The target is a transcriptional regulator from Planctomycetota.

Target sequence: MLPVVELVRTLRLQAMIRGYRFVTKIWVSVGRETGMPVDQYRHALSMELSGELFENCQIDCVEDDGAEIKLDRMEGILVLPKCSS

Starting minibinder: NEVKVTREFSELDRKPPSELSSEEKKKLAKKAVKGAKRVGKKTARENEKFFKELFKDNKEELEESFEEFEEIVDN

Folding the sequences together gives this model.
């Protein structure tokens, strides 16, 4: 659960500073050497992703040969900054 | 205006909040305040809760950002 919590905190930080209105999909790679089953990690993520920001967020978790759990990609609705001084 | 955007994460983007320096936190706090103005009240309130927890050890240094964020959420 600690690795899931840290990954979600990283994701929330990135969504917050970029001004995402909603996050609609995330892509996560789960390294086989972590010993963590991909489906278990996906379920843990779904439990940690709460609130309006993530209420309709798809989670795509795939296994790879590495030793890390990584955020690969994020998709969402971004509010563009207005061009004014 | 809202757009659908897909973004790949760089190594800098993956840096966990626990590893951020004070200067990095100051820069990111300003960006977070700007984002709060655009994301709607419910999301802004959720972001404020996370912001306060994330930057709690830097509250004195980031006092202006804390005040700005609270004002956005409350108004």
């Amino acid at each position: 659960m600690l690795p899931v919590v840290e990954l979600v905190r990283t994701l929330r930080l990135q969504a917050m500073i970029r001004g995402y209105r909603f996050v609609t999909k995330i892509w996560v790679s789960v390294g086989r050497e972590t010993g963590m089953p991909v489906d278990q990690y996906r379920h843990a993520l779904s439990m940690e992703l709460s609130g309006e920001l993530f209420e309709n967020c798809q989670i795509d978790c795939v296994e790879d040969d590495g030793a890390e759990i990584k955020l690969d990609r994020m998709e969402g609705i971004l509010v563009l900054p207005k061009c004014s001084s | 205006n809202e757009v659908k955007v897909t973004r790949e994460f760089s190594e800098l983007d993956r840096k966990p909040p626990s590893e951020l320096s004070s200067e990095e936190k100051k820069k990111l706090a300003k960006k977070a305040v700007k984002g709060a103005k655009r994301v709607g009240k419910k999301t802004a309130r959720e972001n404020e809760k996370f912001f306060k927890e994330l930057f709690k050890d830097n509250k004195e240094e980031l006092e202006e950002s804390f005040e700005e964020f609270e004002e956005i959420v409350d108004n």

Every structure and binding outcome here is a computer prediction, not a measurement.

Would R14W/T43K be expected to raise or lower binding relative to the starting design? Lower it, most likely. In the binder's loop, R14 forms a salt bridge with target D72 and hydrogen-bonds to the target's L71 backbone, whereas W14 rests against target L2 and T10. On the second helix, K43 loses threonine's hydrogen bonds to target R21 and E52. Either loss could matter, and the start remains the baseline.

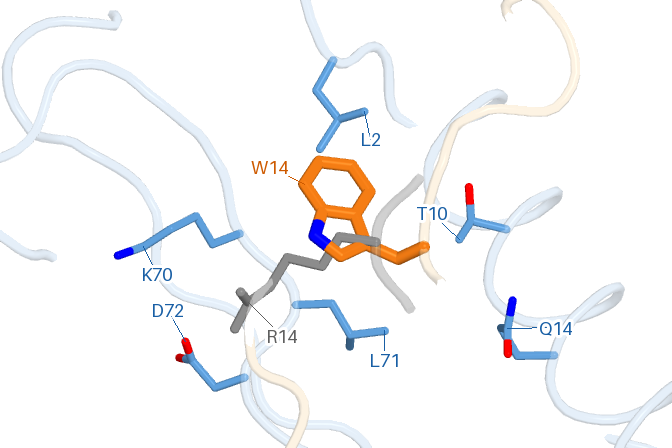
R14W near target L2, T10, L71 and D72, with the old side chain gray, the new one orange and target residues blue. Throughout, dashed lines are the polar contacts of just the one model drawn; the text goes by what most predictions agree on, which may be fewer bonds.

Does E46F/E53V weaken predicted binding? Yes, it does. Binder F46 trades a hydrogen bond to the target's E52 backbone for contact with target M16 and L53. Binder V53 meets target R12 but cannot keep glutamate's salt bridge to target R9. The added packing apparently fails to repay the lost polar contacts.

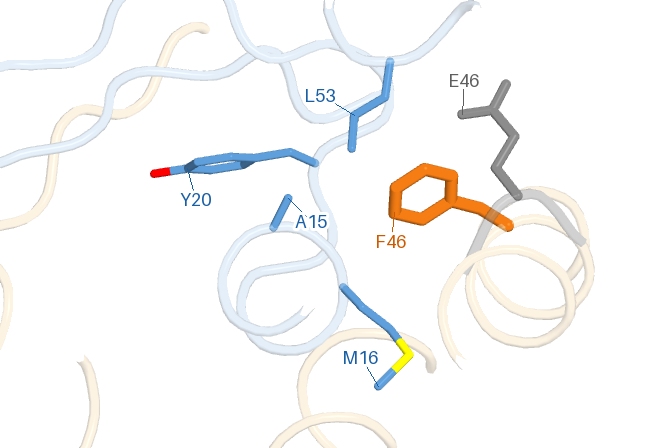
E46F near target M16 and L53, with the old binder laid onto the new pose.

If D13E/E46G went into the binder, would the modelled complex be more or less stable? More stable, and this becomes the baseline. Binder E13 keeps aspartate's salt bridge to target R18 and its contact with target Q14, while G46 lets go of target E52. Elsewhere, binder E2 gains a salt bridge to target R21. The longer acid may fit more comfortably, but neither edit can be credited alone.

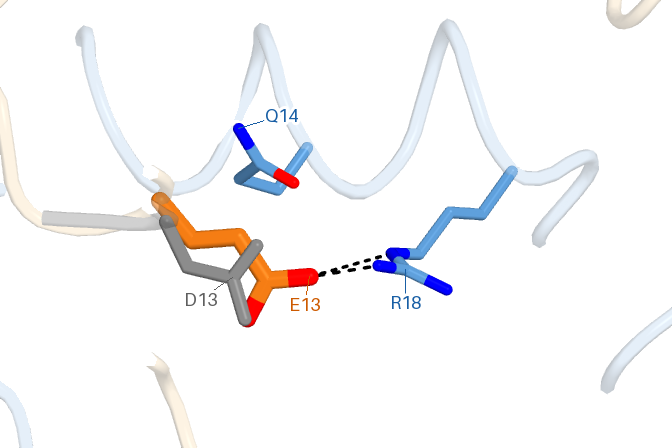
D13E beside target Q14 and R18.

Does K4L/N47V do anything to predicted binding? Yes, it weakens it greatly. On the binder's strand, leucine gives up lysine's salt bridge with target E75 and its contact with target I77. Binder V47 still touches target M16, but binder F51 no longer does. Both the missing charge and disturbed helix packing are plausible causes.

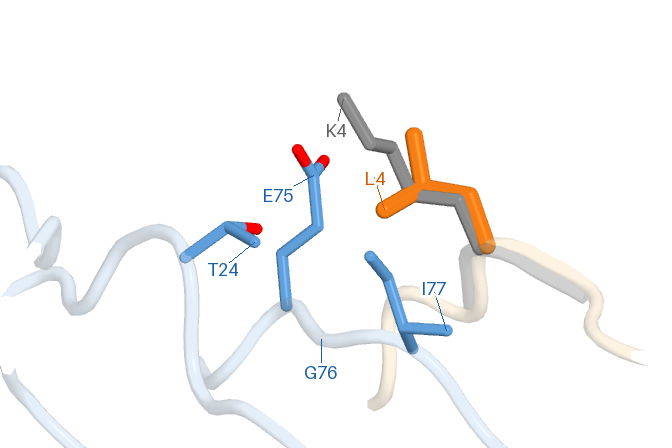
K4L near target E75, G76 and I77.

Is binding expected to get worse or better with N47P/F50I? Much worse. Binder F50 spreads across target R9, R12, L13 and M16, while the smaller isoleucine reaches only M16 and I17. Binder P47 loses hold of target M16, and proline, lacking a backbone NH, may also distort the second helix.

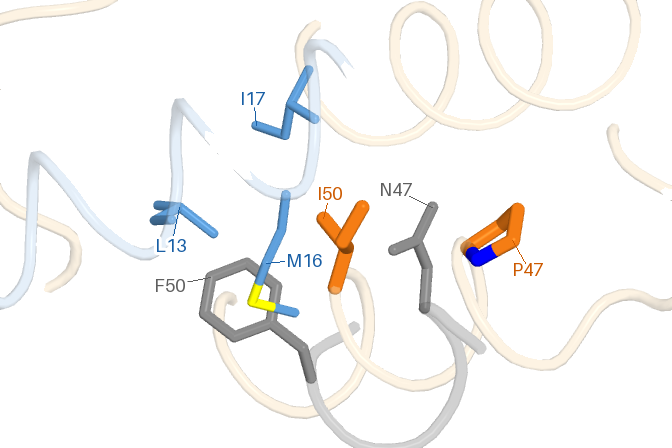
N47P/F50I near target L13, M16 and I17, with the old binder laid onto the new pose.

Does F9R/E13I bring a gain in affinity? No, predicted affinity falls steeply. Binder F9 nestles among target L11, Q14 and L71 through M74, and its backbone bonds to target D72. Arginine holds none of these contacts, probably because its charge suits this partly hydrophobic site poorly. Binder I13 also forfeits the salt bridge to target R18.

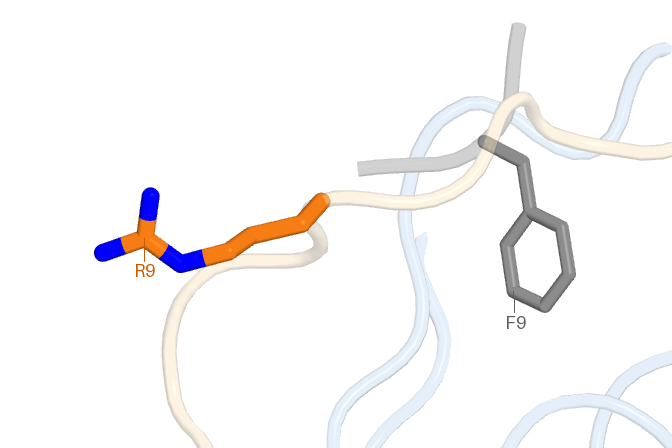
F9R, with the old binder laid onto the new pose and no target residue close enough to draw.

Against the baseline, would V3A/E53I be expected to raise or lower binding? Lower it, by a wide margin. Binder A3 keeps its backbone hydrogen bond to target L78 but no longer packs against that residue, which may loosen the strand. Binder I53 gains contact with target R9 and R12, though a nonpolar side chain cannot complement their charges.

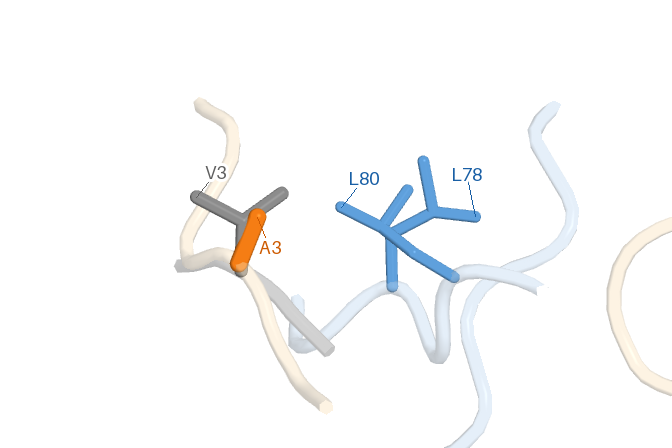
V3A beside target L78 and L80.

Does R14Q/F55T weaken binding? Yes, it is predicted to. Binder Q14 preserves the hydrogen bond to the target's L71 backbone, and binder F55 only grazes target M16 before threonine loses touch. These small contact changes do not explain the decline.

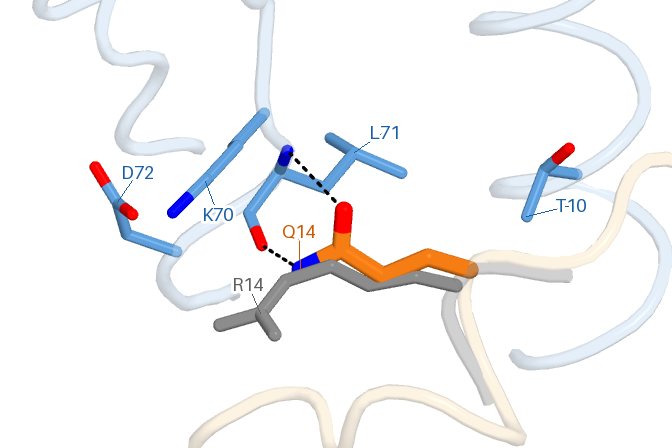
R14Q near target K70, L71 and D72.

With V5M/V39L in the binder, would the modelled complex be more or less stable? About equally stable, so the baseline stays. Binder M5 retains valine's backbone bond to target G76 and its contact with target L78. On the first helix, L39 stays against target G19 and leans on target Y20 and R21. Both sites seem to tolerate a larger hydrophobic side chain.

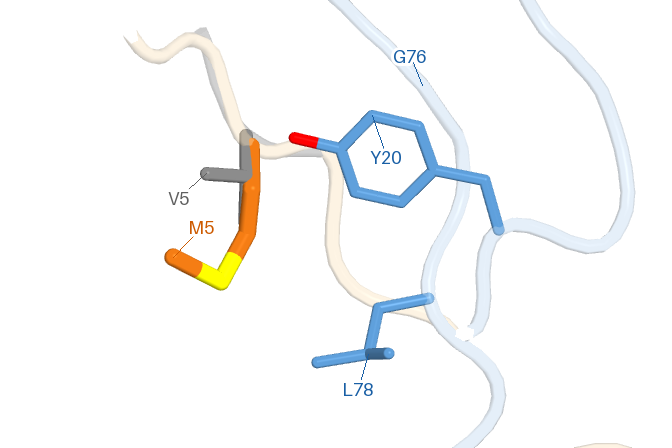
V5M near target Y20, G76 and L78.

Does E2Q/E13L affect predicted binding at all? Yes, it weakens it severely. The edits remove two binder acids, E2 and E13, that pair with target R21 and R18 respectively. No reliable pose emerges for this design, so blaming either salt bridge is only an inference.

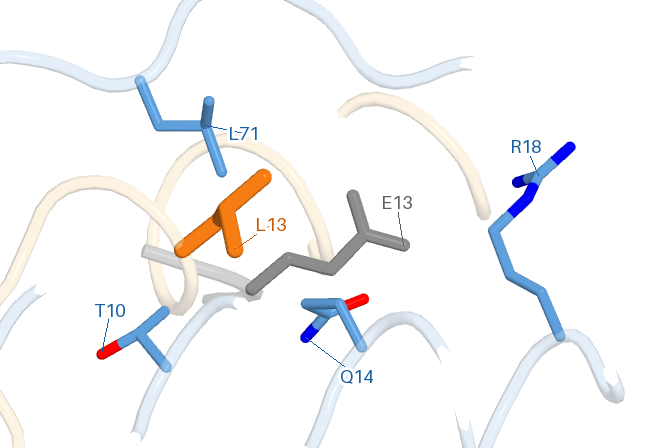
E13L with target T10, Q14, R18 and L71.

Does binding get worse or better with E8K/F69L? Most likely neither, by prediction, and the edits are not kept. Binder K8 replaces a salt bridge to target R73 with a close pairing of like charges, while L69 on the third helix sits more fully against target M16. The salt bridge may be dispensable, or the effects may cancel.

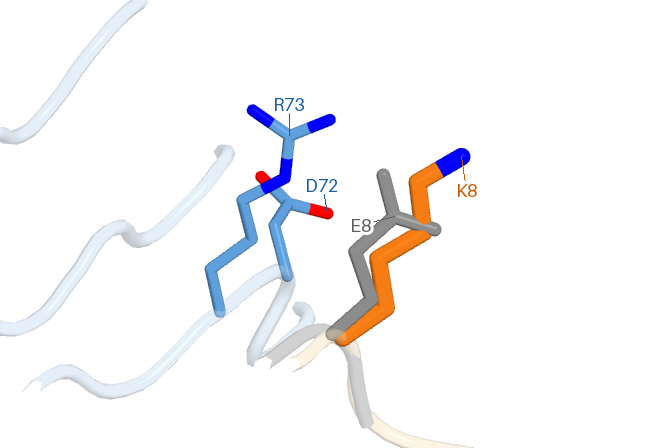
E8K beside target D72 and R73.

Is N1V/T6H an affinity-raising pair of edits? No, it sharply reduces computed affinity. Binder V1 keeps the backbone bond to target L80 and adds contact with target K82. Binder T6 lies against target W27 and hydrogen-bonds to target E75, while histidine leaves W27 and bonds to target R73 instead. Threonine's compact, strand-favoring shape may fit better here.

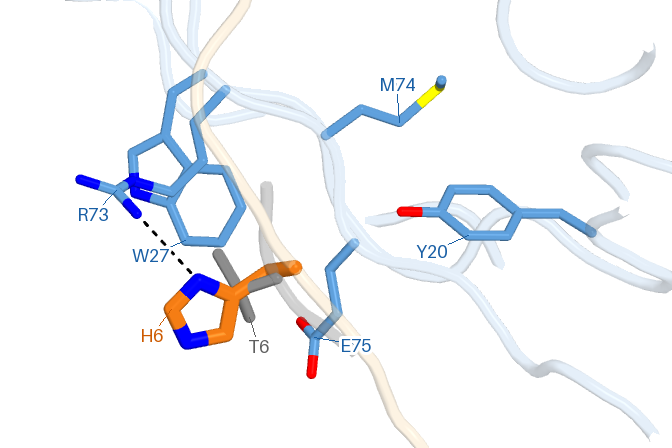
T6H near target W27, R73 and E75.

Would E2S/V39A be expected to raise or lower binding against the baseline? Raise it, most likely, and this design becomes the new baseline. Binder S2 gives up the salt bridge to target R21, and A39 touches only target G19. Meanwhile, the backbone of binder V5 gains a hydrogen bond to target Y20, and those of binder R7 and E8 bond to target R18. Smaller side chains may let the strand settle, although the same bonds also appear in designs that do not improve.

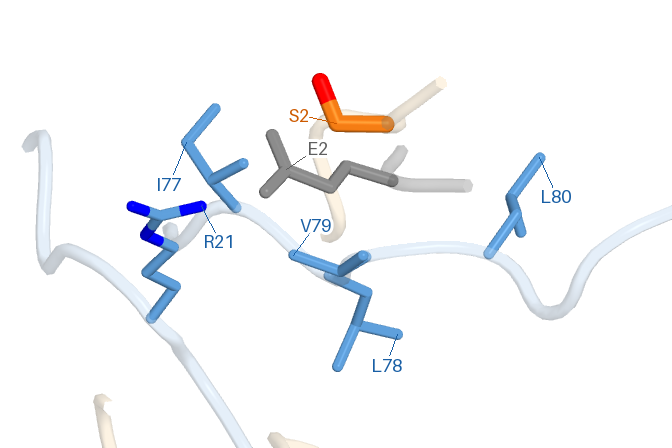
E2S near target R21 and I77 through L80.

Does F9L/K31A weaken modelled binding? Yes, it does. Binder L9 keeps much of phenylalanine's site but no longer reaches target L11, and the strand's backbone bonds to target R18 and Y20 disappear. Binder A31 still touches target I17, as lysine does. The contacts point toward the missing ring, though the edits are not separated.

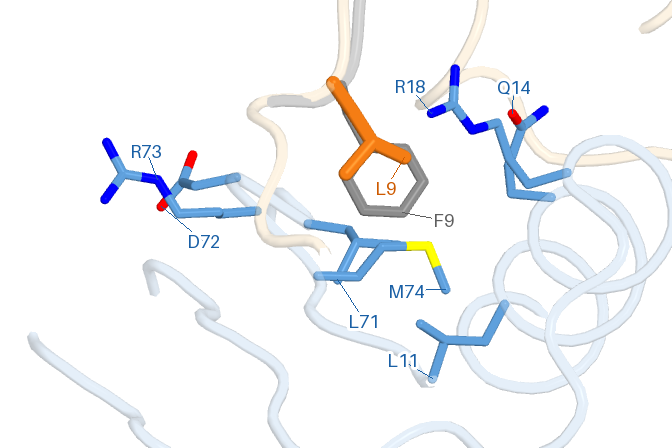
F9L among target L11, Q14, L71 and M74.

If P16R/K31V went in, would the complex be more or less stable? Far less stable, according to the prediction. In the baseline, binder P16 only brushes target E6 and T10, and binder K31 rests on target I17. The new design has no trustworthy pose. Losing proline's rigidity in the loop or placing valine in a helix might unsettle the binder itself.

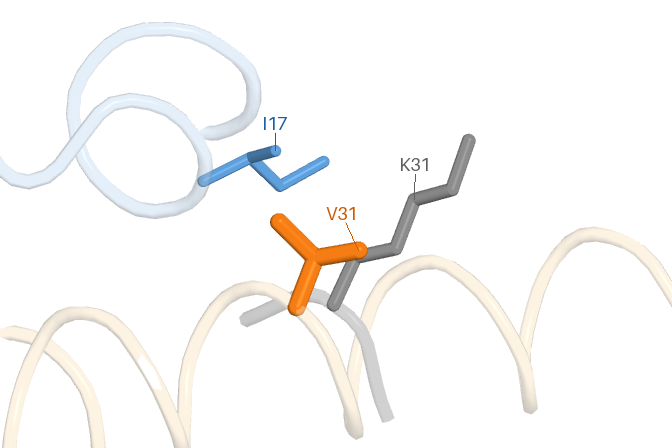
K31V beside target I17, with the variant laid onto the earlier design's pose.

Does R7K/P17L make any difference to predicted binding? Yes, it weakens it greatly. The backbone of binder R7 hydrogen-bonds to target M74 and R18, and binder P17 sits against target R9 and T10. The new pose is too uncertain to interpret. Since lysine conserves the charge, a reshaped loop is a reasonable but unproven explanation.

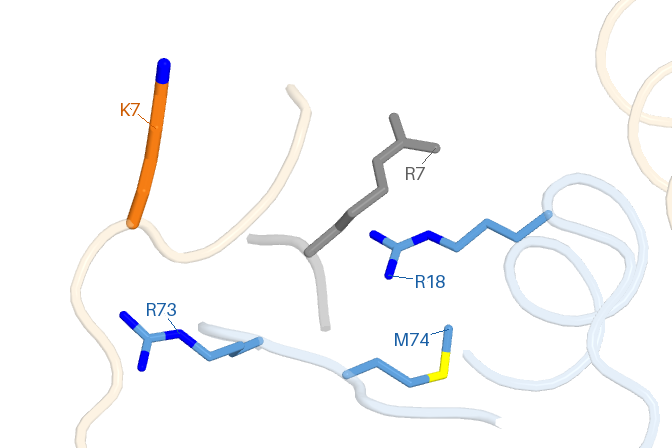
R7K near target R18, R73 and M74, with the variant laid onto the earlier design's pose.

The best design overall carries E2S/D13E/V39A/E46G. Its interface is modelled with confidence, and it is predicted to bind far better than the start.

Final sequence: NSVKVTREFSELERKPPSELSSEEKKKLAKKAVKGAKRAGKKTARGNEKFFKELFKDNKEELEESFEEFEEIVDN

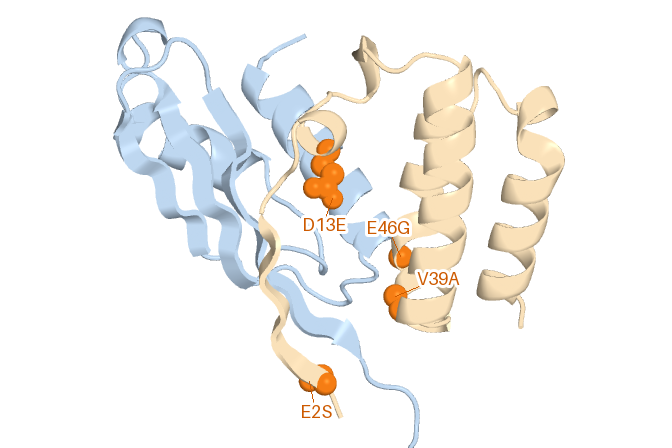
The final complex, with the target pale blue, the binder pale orange and side chains that differ from the start as orange spheres.

The predictions favor a binder whose first nine residues pair, backbone to backbone, with the target from D72 to L80. Because the edits come in pairs, each side-chain preference is an inference. Along this stretch, the binder does best with valine at 3 beside target L78 and L80, a positive charge at 4 and threonine at 6 for target E75, and an aromatic ring at 9 reaching target L11. Against the target's helix, the favored features are an acid at 13 for target R18 and a broad hydrophobic ring at 50 over target L13 and M16.

Small residues suit binder positions 2, 39 and 46, even at the cost of some contacts. The predictions argue against a positive charge at 9, nonpolar replacements at 4, 13 or 53, and proline at 47, and they favor leaving the binder's loop residues R14, P16 and P17 in place.